Side-chain changes in a minibinder against a diamine N-acetyltransferase

Target, a diamine N-acetyltransferase from Eubacteriales: MNIYFKKVTSENYKKVILLSVEESQRNFIESNEVSLEESKTGDHWRPVAIYNDNDIIGFAMYGYFHCEKRVWLDRLMIDKNHQGKGYGKIVLKLLINHIISEYKCDEIYLSILKDNVNAQRLYEEFNFRFNGELDISGEFIMVLKI

Starting binder, 71 residues: MRRRLVRAFPRLRIEAADSPDGSSTRFYAFAEVDGRVREFSATAPAGSTDRIALRFLRTVLRANGLRDLLR

Computed backbone of the complex, before any changes:
Amino acid sequence: MNIYFKKVTSENYKKVILLSVEESQRNFIESNEVSLEESKTGDHWRPVAIYNDNDIIGFAMYGYFHCEKRVWLDRLMIDKNHQGKGYGKIVLKLLINHIISEYKCDEIYLSILKDNVNAQRLYEEFNFRFNGELDISGEFIMVLKI
Amino acid sequence: MRRRLVRAFPRLRIEAADSPDGSSTRFYAFAEVDGRVREFSATAPAGSTDRIALRFLRTVLRANGLRDLLR
Repeated sequence: MNIYFKKVTSENYKKVILLSVEESQRNFIESNEVSLEESKTGDHWRPVAIYNDNDIIGFAMYGYFHCEKRVWLDRLMIDKNHQGKGYGKIVLKLLINHIISEYKCDEIYLSILKDNVNAQRLYEEFNFRFNGELDISGEFIMVLKI
Repeated sequence: MRRRLVRAFPRLRIEAADSPDGSSTRFYAFAEVDGRVREFSATAPAGSTDRIALRFLRTVLRANGLRDLLR
């Protein structure tokens, strides 16, 4: 098992957009194709494919917004055919370290729908805590202080 | 095309309009900053829910440092 991240490029784009979550999760996360379209609204976003050896097993999108001085973890998904194998926690740990290495940040922000209880539990396990903020979509903001 | 109210805050009003050909939805934020109304917008793919499409506008607002208008 060798988990790592690569930029989404024309070479892996088609595989990334074919990844999907279980139907029960689809209310909480948009498709990777929609996320990649969002990443084009500026140069803030870093969309990455998540690899295990030669296989693409997931997708993440994070970025830095200098006007806020905030680093955001905006997307994280593991493909349904690779779920239930313990990848979620391993990937999140490696992704947090990857983000810290890139930006040398001391905080990471994310937003979450309040009823996405499984994702909330995972992020709380990694010491993300609600900070009392909401965004314009009605999602609650969580912060990891490093 | 008809605009509709999506969200309202004391100093921020968000409206949406679908493109005439149905290929996209444009979201507008009218923000009161320093006594003036500033306009921001973002476009989401056709078929996007309001929640998903608001994420596109959210990116624009974050890039402009406007989170304080949400309280």

The target site is largely acidic, with helical residues Glu37 and Glu38, strand residue Asp74, and loop residues Glu30, Glu68, Asp135 and Glu139. Val34, Trp45, Phe65, Trp72 and Ile136 offer nonpolar surface. The binder, initially the current lead, faces this site mainly with its first helix. All structures and effects described come from a prediction model and may not reflect real binding.

Step 1. L54N, R62K and R67Y alter the binder's helices. Leu54 rests on target Ile136 and Ser137, Arg62 lies against target Phe65, Glu68 and Trp72 while pairing with Asp74, and Arg67 adjoins target Arg70. Predicted binding worsens sharply. The variant cannot be placed reliably, and no one change can be blamed.

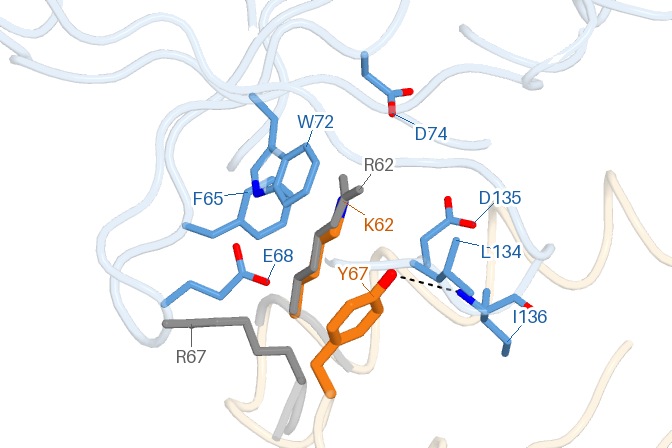
R62K and R67Y near target Phe65, Glu68, Trp72 and Asp74, with old side chains gray, new ones orange and target residues blue. Dashes in these pictures mark polar contacts in a single prediction; some don't hold up in repeat predictions, and the text doesn't count them.

Step 2. R51E, L54F and R58H fall in the first helix. Arg51 contacts target Asn27, Leu113 and Glu139, Leu54 meets target Ile136, and Arg58 forms salt bridges with target Asp74 and Asp135. The complex is expected to form far less readily. Its geometry is uncertain, though losing two positive charges beside acidic residues may contribute.

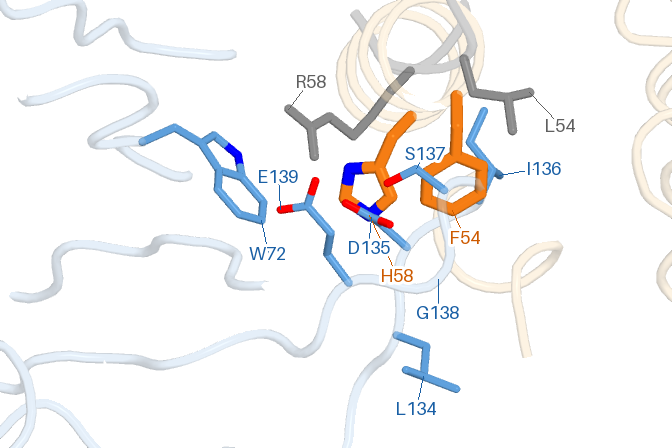
R58H and L54F, overlaid on the earlier pose, near target Asp135, Ile136 and Glu139.

Step 3. I14E, P45Q and R58Q replace a strand residue touching target Ile136, a loop residue touching target Glu37, and the arginine paired with target Asp74. Modelled affinity falls far below that of the current lead. No dependable arrangement emerges. A charge beside nonpolar Ile136 is one possible cost.

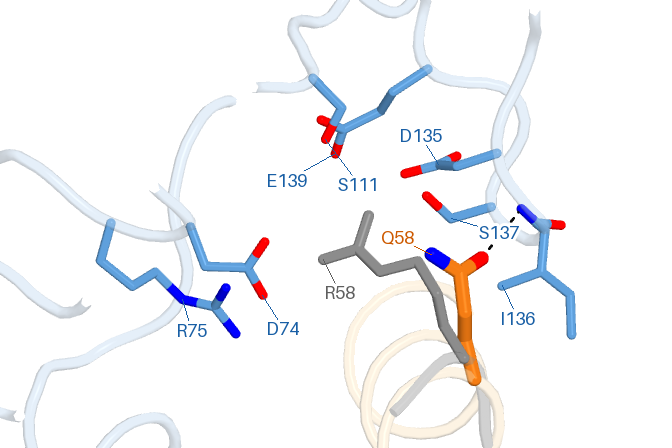
R58Q near target Asp74, Ser111 and Asp135.

Step 4. R62P alone removes the arginine lying across target Phe65 and Trp72. Predicted binding is much weaker, with no trustworthy placement. Proline cannot pair with target Asp74 and lacks a backbone NH, so lost contacts and a distorted helix are both plausible causes.

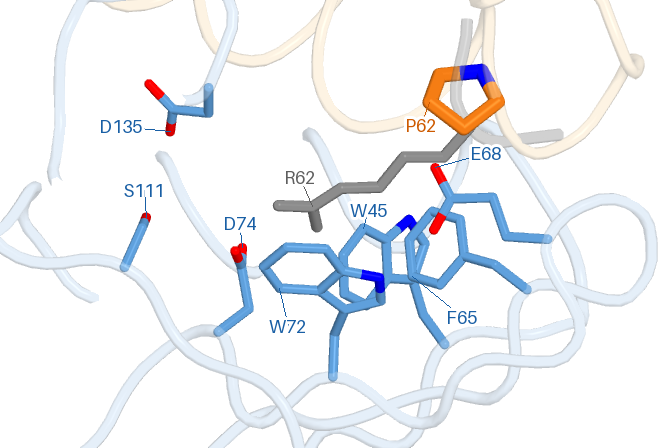
R62P near target Phe65, Trp72 and Asp74.

Step 5. R7W, R51I and R62H replace three binder arginines. Arg7, on a strand, only grazes target Ile136 and Ser137, while Arg51 and Arg62 pair with target Glu139 and Asp74. The complex is predicted to form much less readily. The binding mode is unresolved, but reduced attraction to the acidic site is a possible explanation.

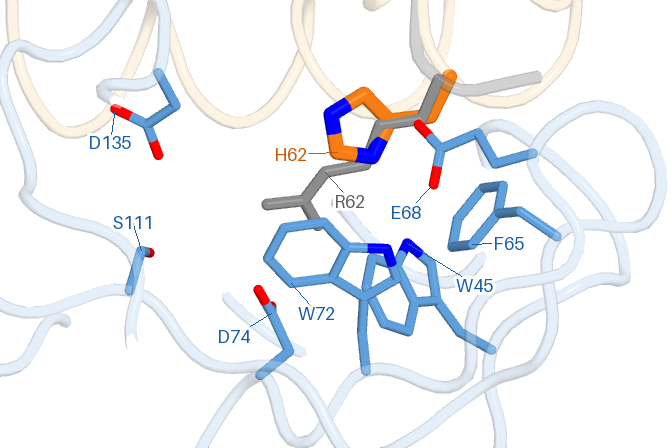
R62H near target Phe65, Glu68 and Asp74.

Step 6. A53V enlarges a first-helix residue with no consistent target contact. Computed affinity roughly matches that of the current lead, and the change is not kept. Valine also stays clear of the target, which probably explains its small effect.

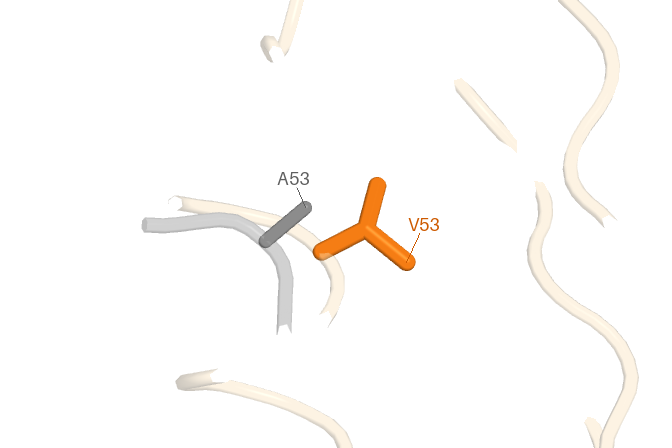
A53V, with no target residue close enough to be drawn.

Step 7. R62T, N64G and L70Q come together. Arg62 spans the target's Phe65, Trp72 and Asp74, Asn64 brushes target Cys67, and Leu70, in the second helix, meets target Asp135 and Ile136. Predicted binding worsens greatly. Thr62 retains target Phe65 and Glu68 but loses Trp72 and Asp74, while Gln70 adds a hydrogen bond to the target's Leu134 backbone. Threonine's short reach may matter, as may a helix loosened by glycine.

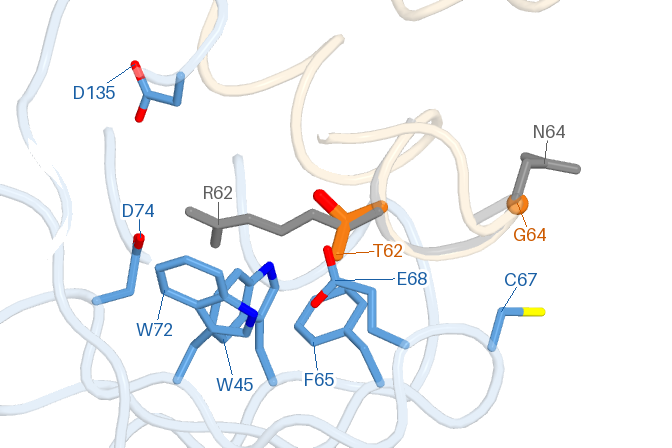
R62T and N64G near target Phe65, Cys67, Trp72 and Asp74.

Step 8. The changes are I52R, R55Q and R62W. Ile52 touches target Glu30, Arg55 pairs with target Glu30 and Glu139, and Arg62 pairs with target Asp74. The complex is expected to form far less readily, and its structure is uncertain. Neither glutamine nor tryptophan can form those salt bridges, a likely cost.

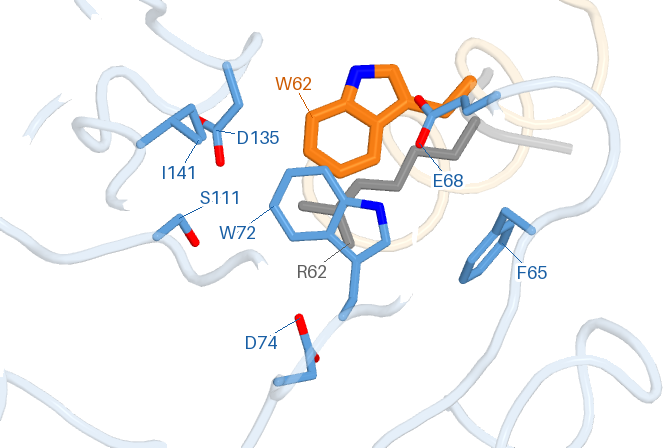
R62W, overlaid on the earlier pose, near target Phe65, Trp72 and Asp74.

Step 9. I52R returns with L57A and T59Y. Ile52 touches target Glu30, Leu57 touches target Ile136, and Thr59 hydrogen-bonds to target Glu38 and Trp45 beside Phe65. Predicted affinity increases, and all three changes enter the current lead. Arg52 meets target Val34, while Ala57 hardly reaches Ile136. Tyr59 lies against target Trp45 and Phe65 and hydrogen-bonds to His44 and the Thr41 backbone. These contacts may help, although no change is isolated.

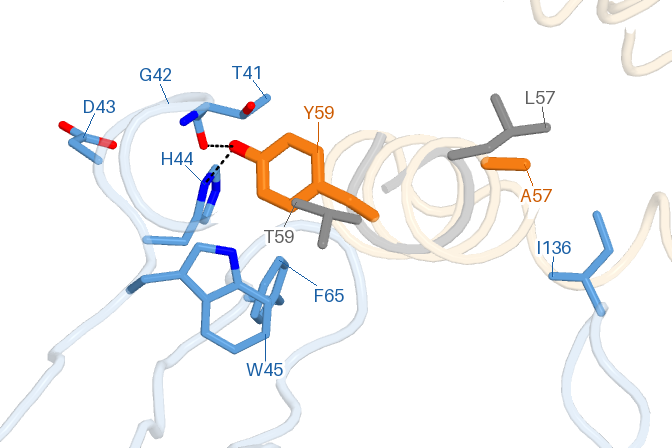
T59Y and L57A near target Thr41, His44, Trp45 and Ile136.

Step 10. F9Y, Y59F and R67H alter a strand contact with target Ile136, the tyrosine bonded to target Thr41 and His44, and a salt bridge with target Glu68. Predicted binding worsens. The binder shifts, with Phe59 moving toward target Met61, Asp74 and Arg75. Tyr9 only skims Ile136, and His67 hydrogen-bonds to Glu68. The missing hydroxyl at binder position 59 may have served as an anchor.

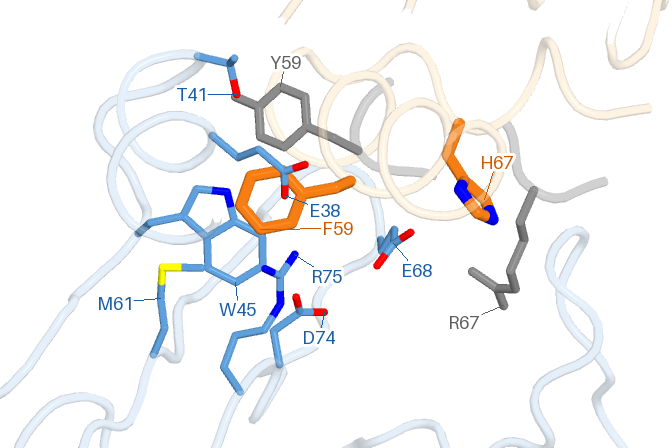
Y59F and R67H near target Trp45, Met61, Glu68 and Asp74.

Step 11. L54I, A57V and R58E surround target Ile136. Leu54 rests on it, Ala57 grazes it, and Arg58 pairs with target Asp74, Asp135 and Glu139. The complex is predicted to form about as readily, and the current lead stands. Ile54 and Val57 both touch Ile136, and Glu58 hydrogen-bonds to its backbone despite lying near Asp135. These contacts may offset the lost salt bridges, which appear dispensable in this combination.

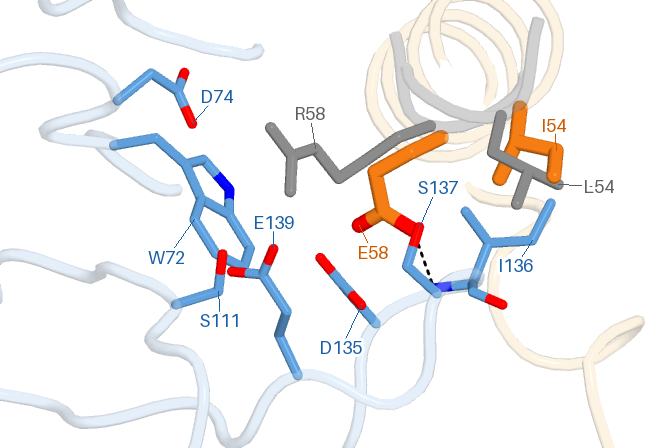
R58E and L54I near target Asp74, Asp135, Ile136 and Glu139.

Step 12. R51Q replaces an arginine that now pairs with target Glu30 and hydrogen-bonds to the target's Asn27 backbone. Modelled affinity is about level with the current lead, which is retained. Gln51 makes only marginal contact with target Ser137, suggesting that the lost interactions contribute little.

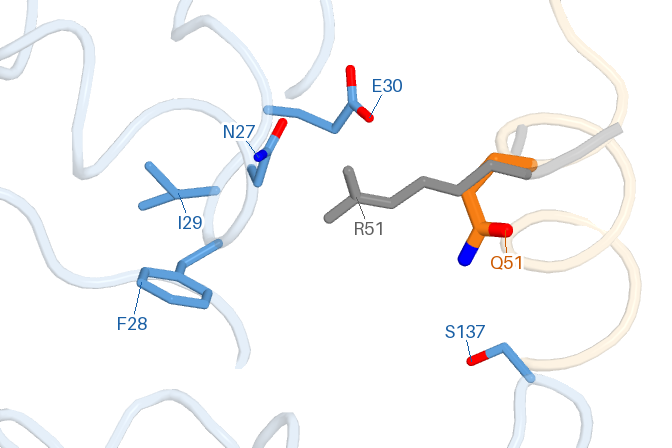
R51Q near target Asn27, Glu30 and Ser137.

Step 13. Y59D replaces the ring lying against target Thr41, His44, Trp45 and Phe65. Predicted binding weakens. Asp59 loses these contacts and sits near target Glu38, so both charge repulsion and poorer packing probably count against it.

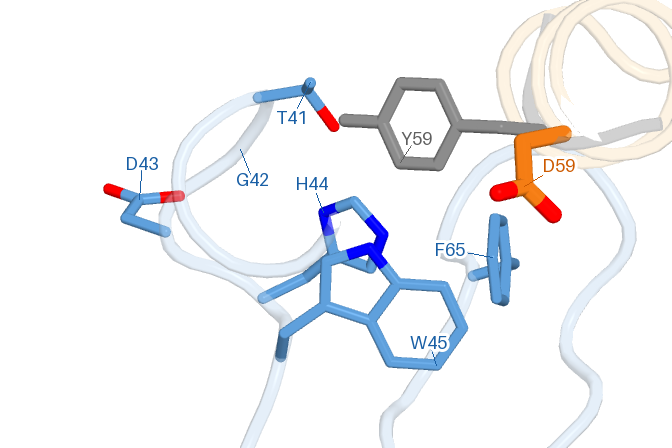
Y59D near target Thr41, His44, Trp45 and Phe65.

Step 14. R3L, A53V and Y59T are combined. Arg3, in a loop, and Ala53 have no consistent target contact, while Tyr59 bonds to target Thr41 and His44. The complex is expected to form more readily, and this variant becomes the current lead. Leu3 and Val53 remain off the interface. Thr59 restores hydrogen bonds to target Glu38 and Trp45, and binder Arg52 and Arg55 gain salt bridges with target Glu30 and Glu139, respectively. This polar network may explain the gain, but the credit cannot be divided.

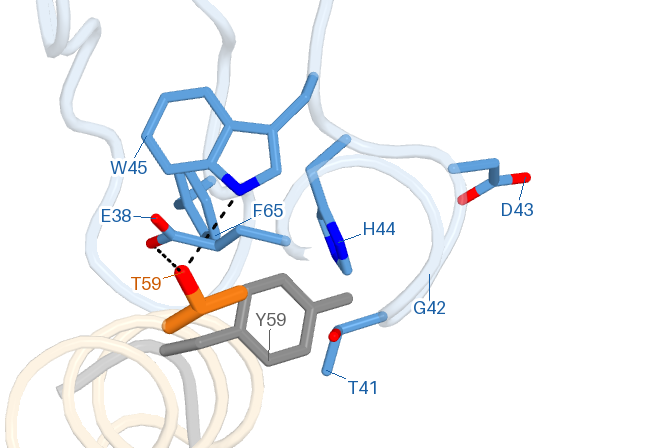
Y59T near target Glu38, Thr41, Trp45 and Phe65.

Step 15. L61V shortens a first-helix residue resting on target Ile136. Predicted affinity rises, and the change joins the current lead. Val61 keeps the contact, and binder Ala57 and Arg58 now also meet Ile136, although a few contacts elsewhere lapse. The smaller side chain may let the helix settle more closely around this residue.

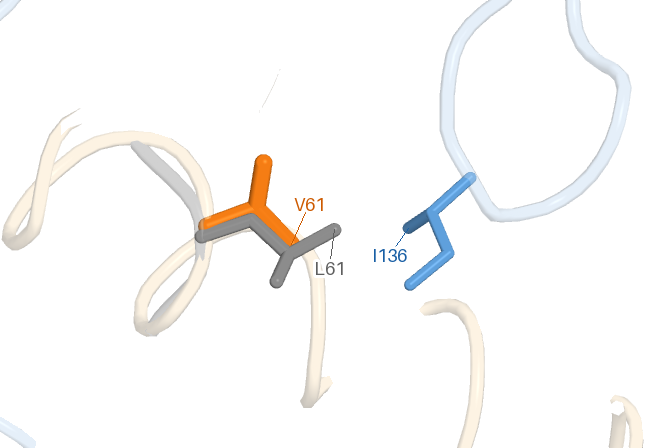
L61V beside target Ile136.

Step 16. R52A, T59A and R67Y replace residues bonded, respectively, to target Glu30, to Glu38 and Trp45, and to Glu68. Predicted binding worsens sharply. Ala52 scarcely reaches Glu30, Ala59 touches Trp45 without hydrogen bonding, and Tyr67 hydrogen-bonds to Glu68 in place of the salt bridge. The combined loss of polar anchors is a likely cause.

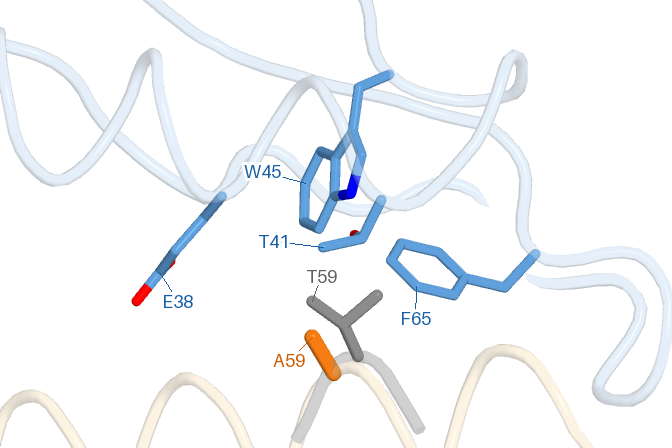
T59A near target Glu38, Thr41 and Trp45.

Step 17. T59H replaces the hydroxyl bonded to target Glu38 and Trp45. The complex is predicted to form less readily. His59 hydrogen-bonds to target Glu38 and Asp74 and lies against Trp45 and Phe65, while binder Arg52 loses its salt bridge with target Glu30. The contacts do not clearly explain the decline, though the Trp45 hydrogen bond is also gone.

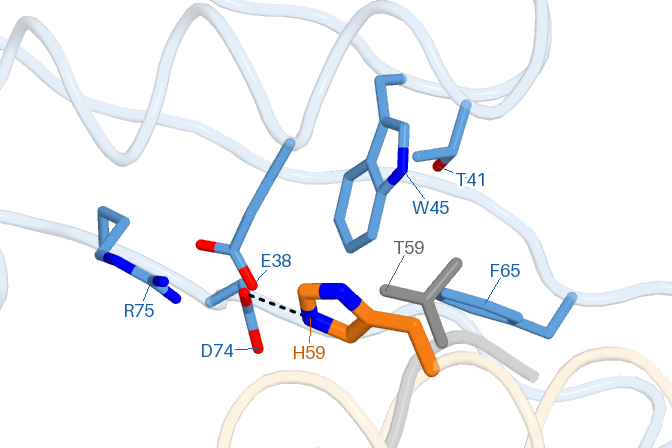
T59H near target Glu38, Trp45, Phe65 and Asp74.

The best design is that of step 15, carrying R3L, I52R, A53V, L57A and L61V. It has a confidently modelled interface and is predicted to bind far better than the starting binder.

Final binder: MRLRLVRAFPRLRIEAADSPDGSSTRFYAFAEVDGRVREFSATAPAGSTDRRVLRFARTVVRANGLRDLLR

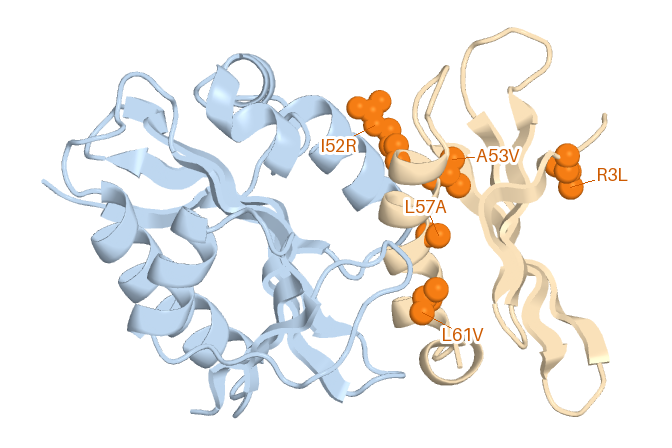
The final complex, with the target pale blue, the binder pale orange and side chains that differ from the start as orange spheres.

For this target, the predictions favor a helix that combines positive charges with close nonpolar packing. Binder Arg62 spans target Phe65 and Trp72 and pairs with Asp74. Every variant replacing it fares far worse, although only proline is tested alone. Binder Arg52, Arg55 and Arg67 pair with target Glu30, Glu139 and Glu68, while Arg51 and, in one combination, Arg58 prove replaceable.

At binder position 59, the predictions favor a neutral hydroxyl beside target Trp45, with threonine in the best design and tyrosine also workable. Around target Ile136, they favor nonpolar residues at binder positions 9, 14, 54, 57, 61 and 70, with valine preferred to leucine at 61. They disfavor proline at 62, aspartate or histidine at 59, and the removal of several polar anchors at once.